# Substitutions in a minibinder against GrpE

The target was the protein GrpE, from Leptospira.

Target sequence: MSETNETIETKVEGSAPVEETEVLSDEAMKTAMDGVEQELDKAKKEIDTLKDSWLRERAEFQNYKRRTANDLLNARKESIKRFAEGFLGALDNLERVTSVTNASDEVKAFIDGISMIQKEFLGVLEKEGIKRLDPTGIAFDPMFMEAIVSEESPDFQEETVVETYQKGYYFEDGDSKQPIRPARVKVGKPQS

Starting binder sequence: SREEKFEELLDYLRKEFPKFKEEFKKLIKEQLTNEDGEPYTDEEIDKMLEEILEAIAAFYLANQ

Predicted complex (target, then binder):
Amino acid sequence: MSETNETIETKVEGSAPVEETEVLSDEAMKTAMDGVEQELDKAKKEIDTLKDSWLRERAEFQNYKRRTANDLLNARKESIKRFAEGFLGALDNLERVTSVTNASDEVKAFIDGISMIQKEFLGVLEKEGIKRLDPTGIAFDPMFMEAIVSEESPDFQEETVVETYQKGYYFEDGDSKQPIRPARVKVGKPQS
Amino acid sequence: SREEKFEELLDYLRKEFPKFKEEFKKLIKEQLTNEDGEPYTDEEIDKMLEEILEAIAAFYLANQ
Repeated sequence: MSETNETIETKVEGSAPVEETEVLSDEAMKTAMDGVEQELDKAKKEIDTLKDSWLRERAEFQNYKRRTANDLLNARKESIKRFAEGFLGALDNLERVTSVTNASDEVKAFIDGISMIQKEFLGVLEKEGIKRLDPTGIAFDPMFMEAIVSEESPDFQEETVVETYQKGYYFEDGDSKQPIRPARVKVGKPQS
Repeated sequence: SREEKFEELLDYLRKEFPKFKEEFKKLIKEQLTNEDGEPYTDEEIDKMLEEILEAIAAFYLANQ
């Protein structure tokens, strides 16, 4: 039974159920089909709208996840950096002392012990992704290095680190490198 | 306790280090320069050596 619900009952005026069904003229049939087409088009537009909204919400959530993960990583890096700054100074002092030569056997044995401690410190830092930079002999990079002194000479083809006064440290995570403390260096520059 | 072990370690190092301190100072003055490229002063060396002792003690306690 239907709106085309022409049954044998109240809407019958001939072969009643069939005639009520047949009462739909060609123009009424076209109007009904046009209505279905409009509802189909409306439904397709609503589906496209919902799809776009869903894609937008998904993109916003992925951006939030990425931003939150980056914020946590940056906070961890800052915490490690602050904690390590005291250790980096101690490592600098350990390296300075261990670089001396011509020490007596007793002093040399003590220096060797200090060298083992320095190696263990560096090992712990490397486990956390912190690496030491000794850039002597390579091109100057202001991201990771601070030029304290410079000299000019025709022997230099580009800004080159001649000497490292203080080692640098950086955090490495995959291909990403972020400075913790720049190396303090002497730079050789080409003569102008 | 860790605090007690730390203090004992630091005391031990401070007792033994003076035996070598004057040789260390001599070698540092002869072979090293400070951050400004100048010879180390006695005060700078004393600070450096104290920081080394403190770092050794802290590292020992952290890695027990």

All structures and outcomes here were computed, by predicting each complex and assessing its interface, and none was measured.

## 1. Q31M, E51S and I56L

The first step put Q31M, E51S and I56L into the starting design, and the variant ranked far lower. Originally, binder Gln31 hydrogen-bonded to target Thr101, Glu51 did the same with target Asn93, and Ile56 lay against target Ile117. The variant could not be placed reliably on GrpE, so it offered no new contacts to inspect. Lost hydrogen bonding was a plausible cause, but no one substitution could be blamed. The starting design remained the incumbent.

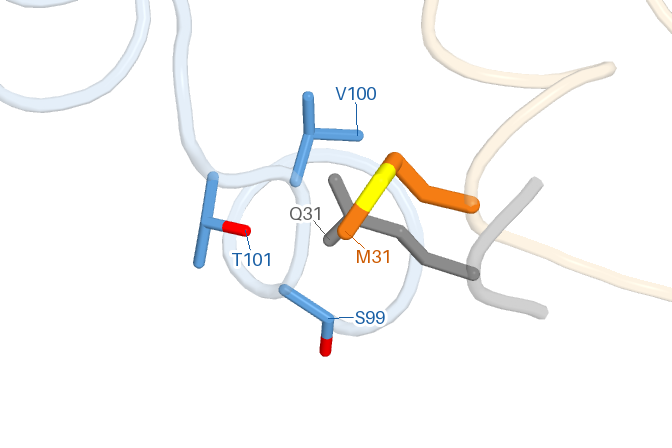
Q31M near target Ser99, Val100 and Thr101, with the old side chain in gray, the new one in orange and target residues in blue. Here and below, any dashes link polar atoms that lie close in one sampled model; only those that persist from model to model count as bonds in the text.

## 2. Q31N

On its own, Q31N ranked far lower than the incumbent and was dropped. Gln31, in the binder's second helix, had rested on target Val100 and Thr101 while hydrogen-bonding to the threonine's backbone and side chain. With asparagine, no trustworthy pose emerged. Asparagine keeps the amide but is a methylene shorter, which suggested that reach mattered for making those bonds.

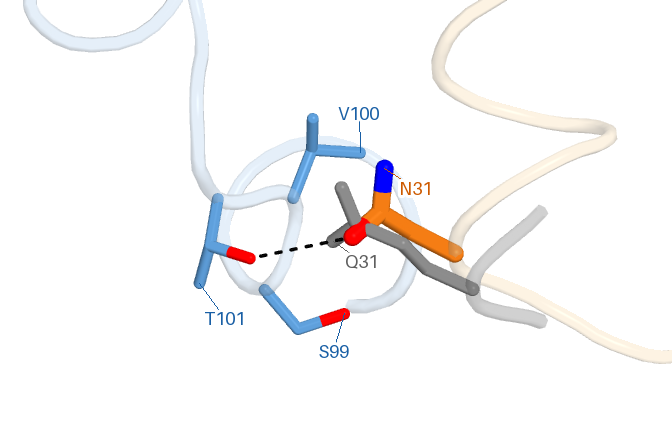
Q31N beside target Ser99, Val100 and Thr101.

## 3. A55V

A55V, in the third helix, left the ranking essentially unchanged. The alanine had only grazed target Ala90 and Phe121, whereas the larger valine packed against them. Binder Arg2 also gained a salt bridge to target Glu120, and binder Phe6 reached target Ile117. The contacts did not explain why this brought no benefit, and Ala55 stayed.

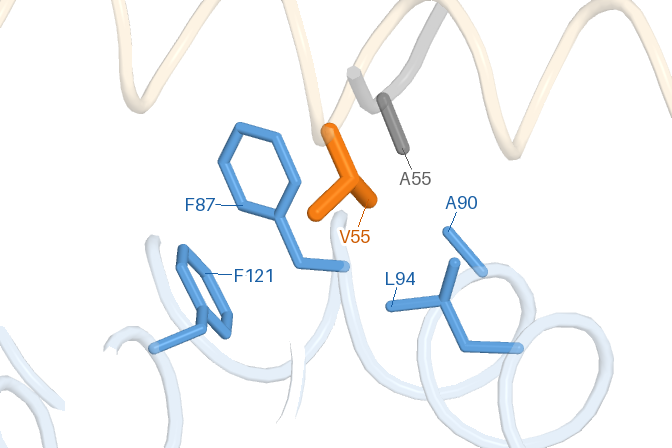
A55V among target Phe87, Ala90, Leu94 and Phe121.

## 4. E23K, F24S and M48I

The combination of E23K, F24S and M48I ranked far lower and was discarded. In the incumbent, Glu23 hydrogen-bonded to target Ser104, Met48 leaned on target Asn93, and Phe24 covered a hydrophobic patch formed by target Val97, Val107, Phe110 and Ile111. The variant had no dependable binding geometry. A small polar serine would probably cover that patch poorly, though the charge reversal at binder position 23 or the branching at 48 may also have contributed.

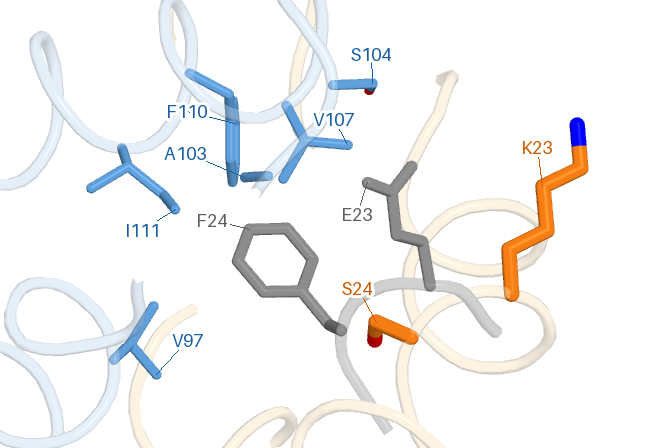
E23K and F24S, with the variant laid onto the incumbent's pose, near target Val97, Ala103, Ser104, Val107, Phe110 and Ile111.

## 5. L27Y, Q31F and L32Q

With L27Y, Q31F and L32Q, the design ranked about level with the incumbent, which kept its place. Binder Leu27 had touched target Val100 and Ala103; tyrosine instead lay against Ser99 and Val100 and hydrogen-bonded to the Ser99 backbone. Binder Phe31 made no persistent contact, while Gln32 traded leucine's packing on target Arg96 and Val100 for a hydrogen bond to the arginine.

The pose shifted too, and binder Lys19 formed a salt bridge with target Glu106. Gln31 was therefore replaceable in this setting, perhaps because new polar contacts compensated for it.

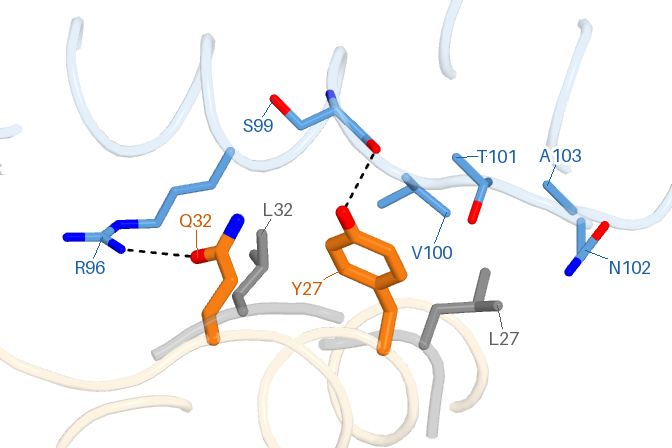
L27Y and L32Q with target Arg96 and the stretch from Ser99 to Ala103.

## 6. F20I

The single substitution F20I ranked far higher and became the incumbent. From the second helix, Phe20 had contacted target Glu106 and Val107. Isoleucine kept those partners and added target Phe110. Elsewhere, binder Phe6, Leu13 and Phe24 picked up target Ile117, Gly113 and Val100, respectively. The compact, branched side chain probably fitted against this target helix better than the ring, letting neighbouring nonpolar surfaces close up.

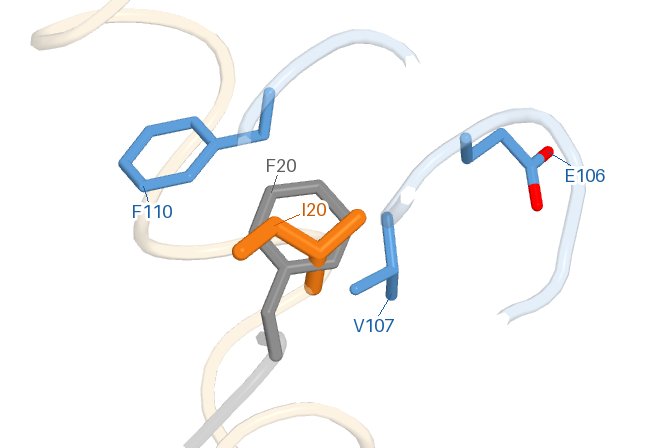
F20I against target Glu106, Val107 and Phe110.

## 7. L32Q, E35P and I52V

Adding L32Q, E35P and I52V gave a design that ranked higher, and all were carried forward. In the binder's loop, Gln32 gave up leucine's contact with target Val100 but stayed against Arg96 and hydrogen-bonded to its backbone. Glu35 had no stable partner in the incumbent, whereas proline met target Gln166 and made a backbone hydrogen bond to target Arg184. In the third helix, Val52 retained target Asn93 and Leu94 but no longer reached Val97.

The backbone of binder Thr33 also bonded to target Arg96, and binder Asp36 formed a salt bridge with target Arg184, although some packing near the binder's N-terminus disappeared. Proline may have stiffened the loop in a useful shape, but its share could not be separated from the others.

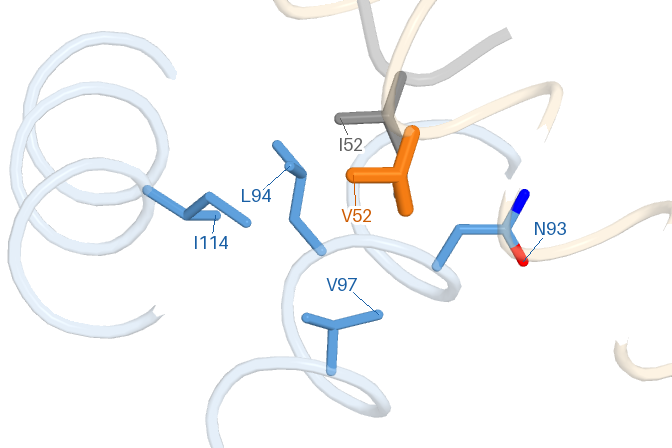
I52V near target Asn93, Leu94, Val97 and Ile114.

## 8. F24L

F24L ranked higher than the incumbent and replaced it. The phenylalanine had spanned target Val97, Val100, Val107, Phe110 and Ile111, while leucine touched only Val97, Val100 and Phe110. Binder Leu9 and Leu13 gained packing along the target helix from Gly113 to Ile117, as binder Ile56 lost target Phe110 and Ile114. As at position 20, a smaller side chain that stayed hydrophobic may have let the helices settle together more comfortably.

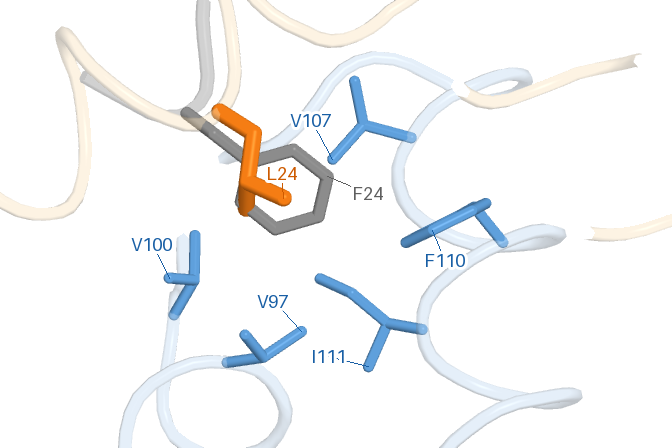
F24L facing target Val97, Val100, Val107, Phe110 and Ile111.

## 9. I20N, Q31E and Q32L

Together, I20N, Q31E and Q32L ranked lower and were not kept. Binder Asn20 held on to target Val107 but lost Glu106 and Phe110, and Leu32 lay against target Arg96 without glutamine's hydrogen bond. Binder Glu31, however, extended its hydrogen bonding from target Thr101 to Asn102. Those added bonds apparently could not offset the costs, which probably included placing a polar amide on a hydrophobic surface.

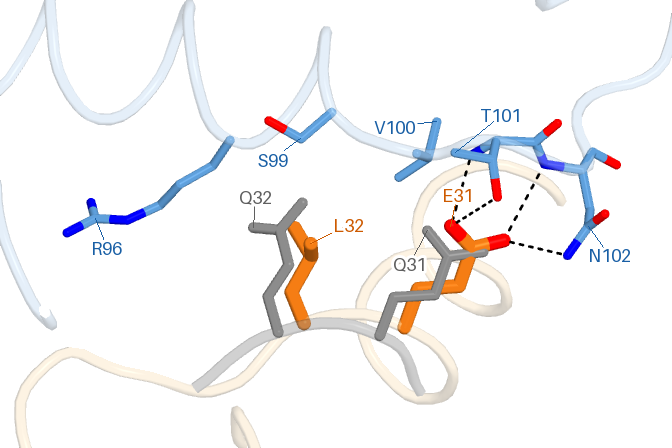
Q31E and Q32L alongside target Arg96, Ser99, Val100, Thr101 and Asn102.

## 10. D36P, A55T and F59L

This step introduced D36P, A55T and F59L; it ranked lower, so the incumbent stood. Binder Pro36 touched target Ile148 and Val149 but could not reproduce aspartate's salt bridge to target Arg184. Binder Thr55 packed against target Leu94 and Phe121, where alanine had made little contact. Leu59 contacted target Ile117 in place of the phenylalanine's partners, Glu120 and Phe121. Losing either the charge pair or the aromatic packing could have outweighed the gains.

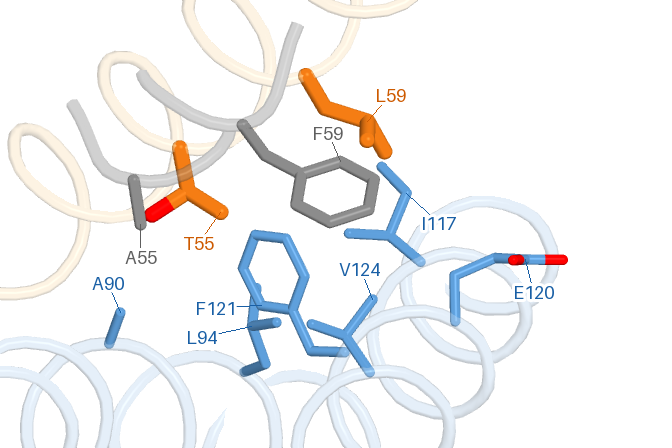
F59L and A55T with target Ala90, Leu94, Ile117, Glu120, Phe121 and Val124.

## 11. L27S, I56Y and F59D

A variant carrying L27S, I56Y and F59D ranked far lower and was set aside. The replaced binder residues had all provided hydrophobic packing: Leu27 on target Val100 and Ala103, Ile56 on target Ile117, and Phe59 on target Glu120 and Phe121. The new complex was too uncertain to interpret. On chemical grounds, serine would remove nonpolar surface, tyrosine might crowd its site, and aspartate could repel target Glu120.

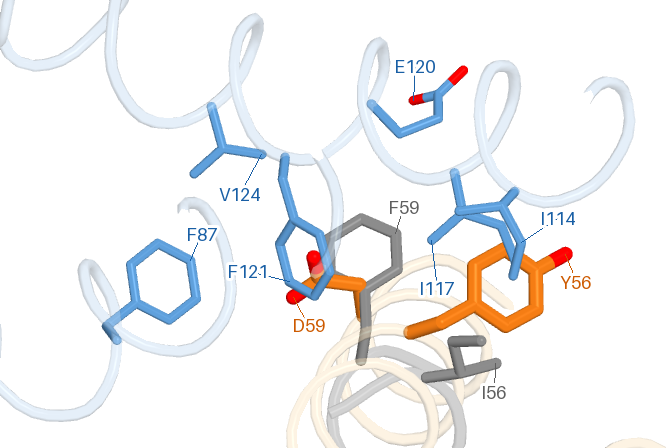
I56Y and F59D, with the variant superposed on the incumbent's pose, near target Phe87, Ile114, Ile117, Glu120, Phe121 and Val124.

## 12. R2F, K21M and T33K

R2F, K21M and T33K ranked higher as a set, giving a new incumbent. Binder position 2 had no lasting contact as either arginine or phenylalanine. Met21, unlike the lysine before it, joined the packing around target Phe110. Binder Lys33 preserved threonine's backbone hydrogen bond to target Arg96, while its long, charged side chain lay against target Tyr165 and formed a salt bridge with Glu163. The third helix also gained packing, as binder Leu9 and Leu13 lost some. Met21 and Lys33 seemed the likeliest contributors, though neither was tested alone.

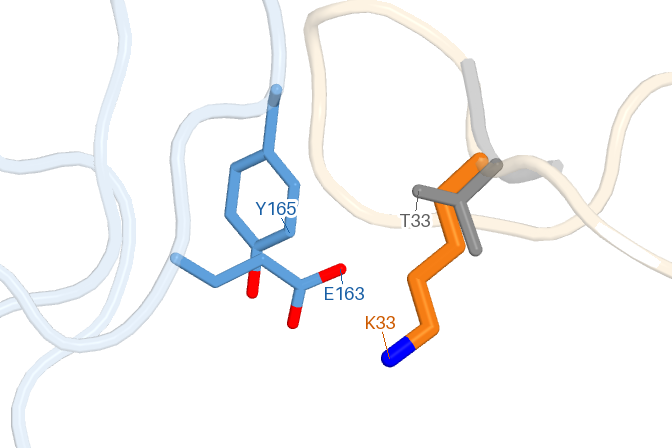
T33K beside target Glu163 and Tyr165.

## 13. M21I, P35L and E51Y

After M21I, P35L and E51Y, the design ranked far lower, and the incumbent was retained. Binder Ile21 lost methionine's contact with target Phe110. Leu35 touched target Tyr165, giving up proline's packing on Gln166 and its backbone bond to Arg184. Binder Tyr51 rested on target Asn93 without glutamate's hydrogen bond. The backbone bond from binder Lys33 to target Arg96 also vanished, so the damage appeared to be spread across the interface.

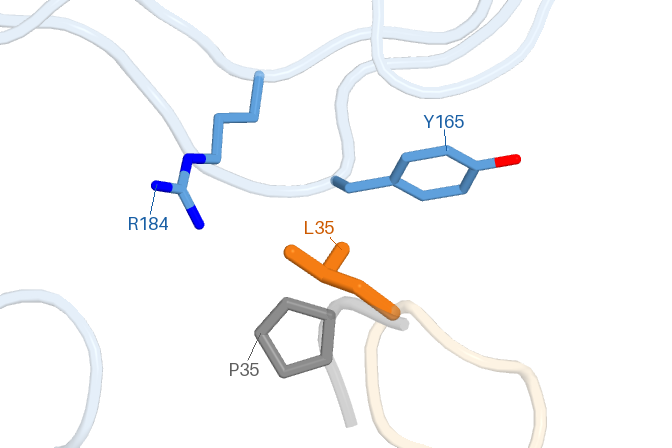
P35L near target Tyr165 and Arg184, with the old binder laid onto the new pose.

## 14. Q32E, E51M and L53P

Q32E, E51M and L53P produced a variant that ranked far lower and went no further. Binder Glu32 still touched target Arg96 but lost the bond to its backbone, consistent with a carboxylate lacking glutamine's hydrogen-bond donor. Met51 contacted target Ala90 in place of the bond to target Asn93. Binder position 53 had no regular target partner before or after, but proline may have distorted the third helix, whose Val52 also lost touch with target Asn93.

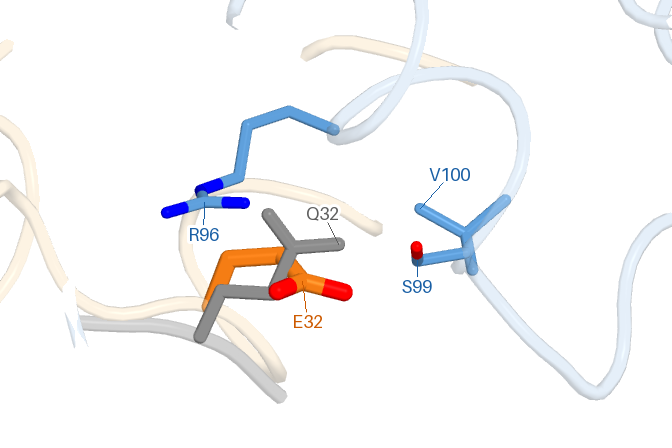
Q32E near target Arg96, Ser99 and Val100.

## 15. Y40W

Y40W ranked about the same as the incumbent and was not adopted. Tyr40, in the binder's loop, had packed against target Arg96 and hydrogen-bonded to it. Tryptophan kept only the packing, and binder Lys33 lost its backbone bond to the same arginine. Either those bonds contributed little, or the broader ring made up for them.

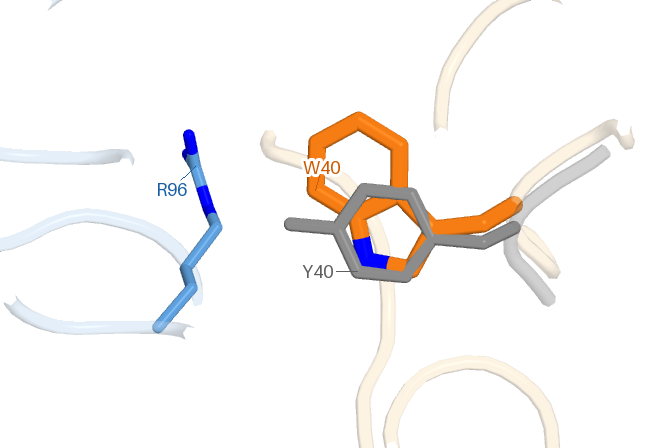
Y40W against target Arg96.

## The resulting design

The best design came from step 12. It carried R2F, F20I, K21M, F24L, L32Q, T33K, E35P and I52V, ranked far higher than the start, and had a confidently predicted interface.

Final binder sequence: SFEEKFEELLDYLRKEFPKIMEELKKLIKEQQKNPDGEPYTDEEIDKMLEEVLEAIAAFYLANQ

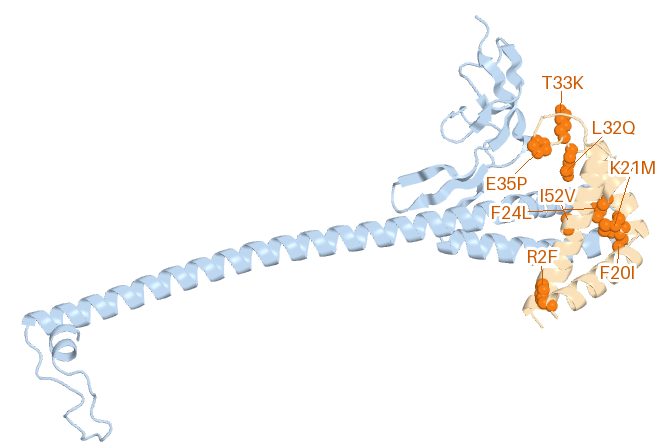
The whole final complex, with GrpE in pale blue, the binder in pale orange and side chains that differ from the start as orange spheres.

## What GrpE wanted from a binder

The predictions favored medium-sized hydrophobic side chains on the binder's second helix, facing target Val97, Val100, Val107 and Phe110. Ile20 and Leu24 had the clearest support, since each outranked phenylalanine as a single substitution. Met21 and Leu27 completed that face, with Glu23 and Gln31 hydrogen-bonding to target Ser104 and Thr101.

In the binder's loop, the favored arrangement placed Gln32 and an aromatic residue at 40 against target Arg96, Lys33 by target Glu163, and Pro35 and Asp36 by target Arg184. On the third helix, Glu51 bonded to target Asn93, while hydrophobic Val52, Ile56 and Phe59 covered target Leu94, Ile117 and Phe121. Most of these preferences rested on combined substitutions and were less certain.

The predictions disfavored shortening binder Gln31 to asparagine. Variants also ranked lower when they included small polar or charged residues at binder positions 20, 24, 27 or 59, a replacement for Glu51, or a proline within the third helix, although those changes were only seen alongside others. Extra bulk alone, as valine at 55 or tryptophan at 40, brought no predicted gain.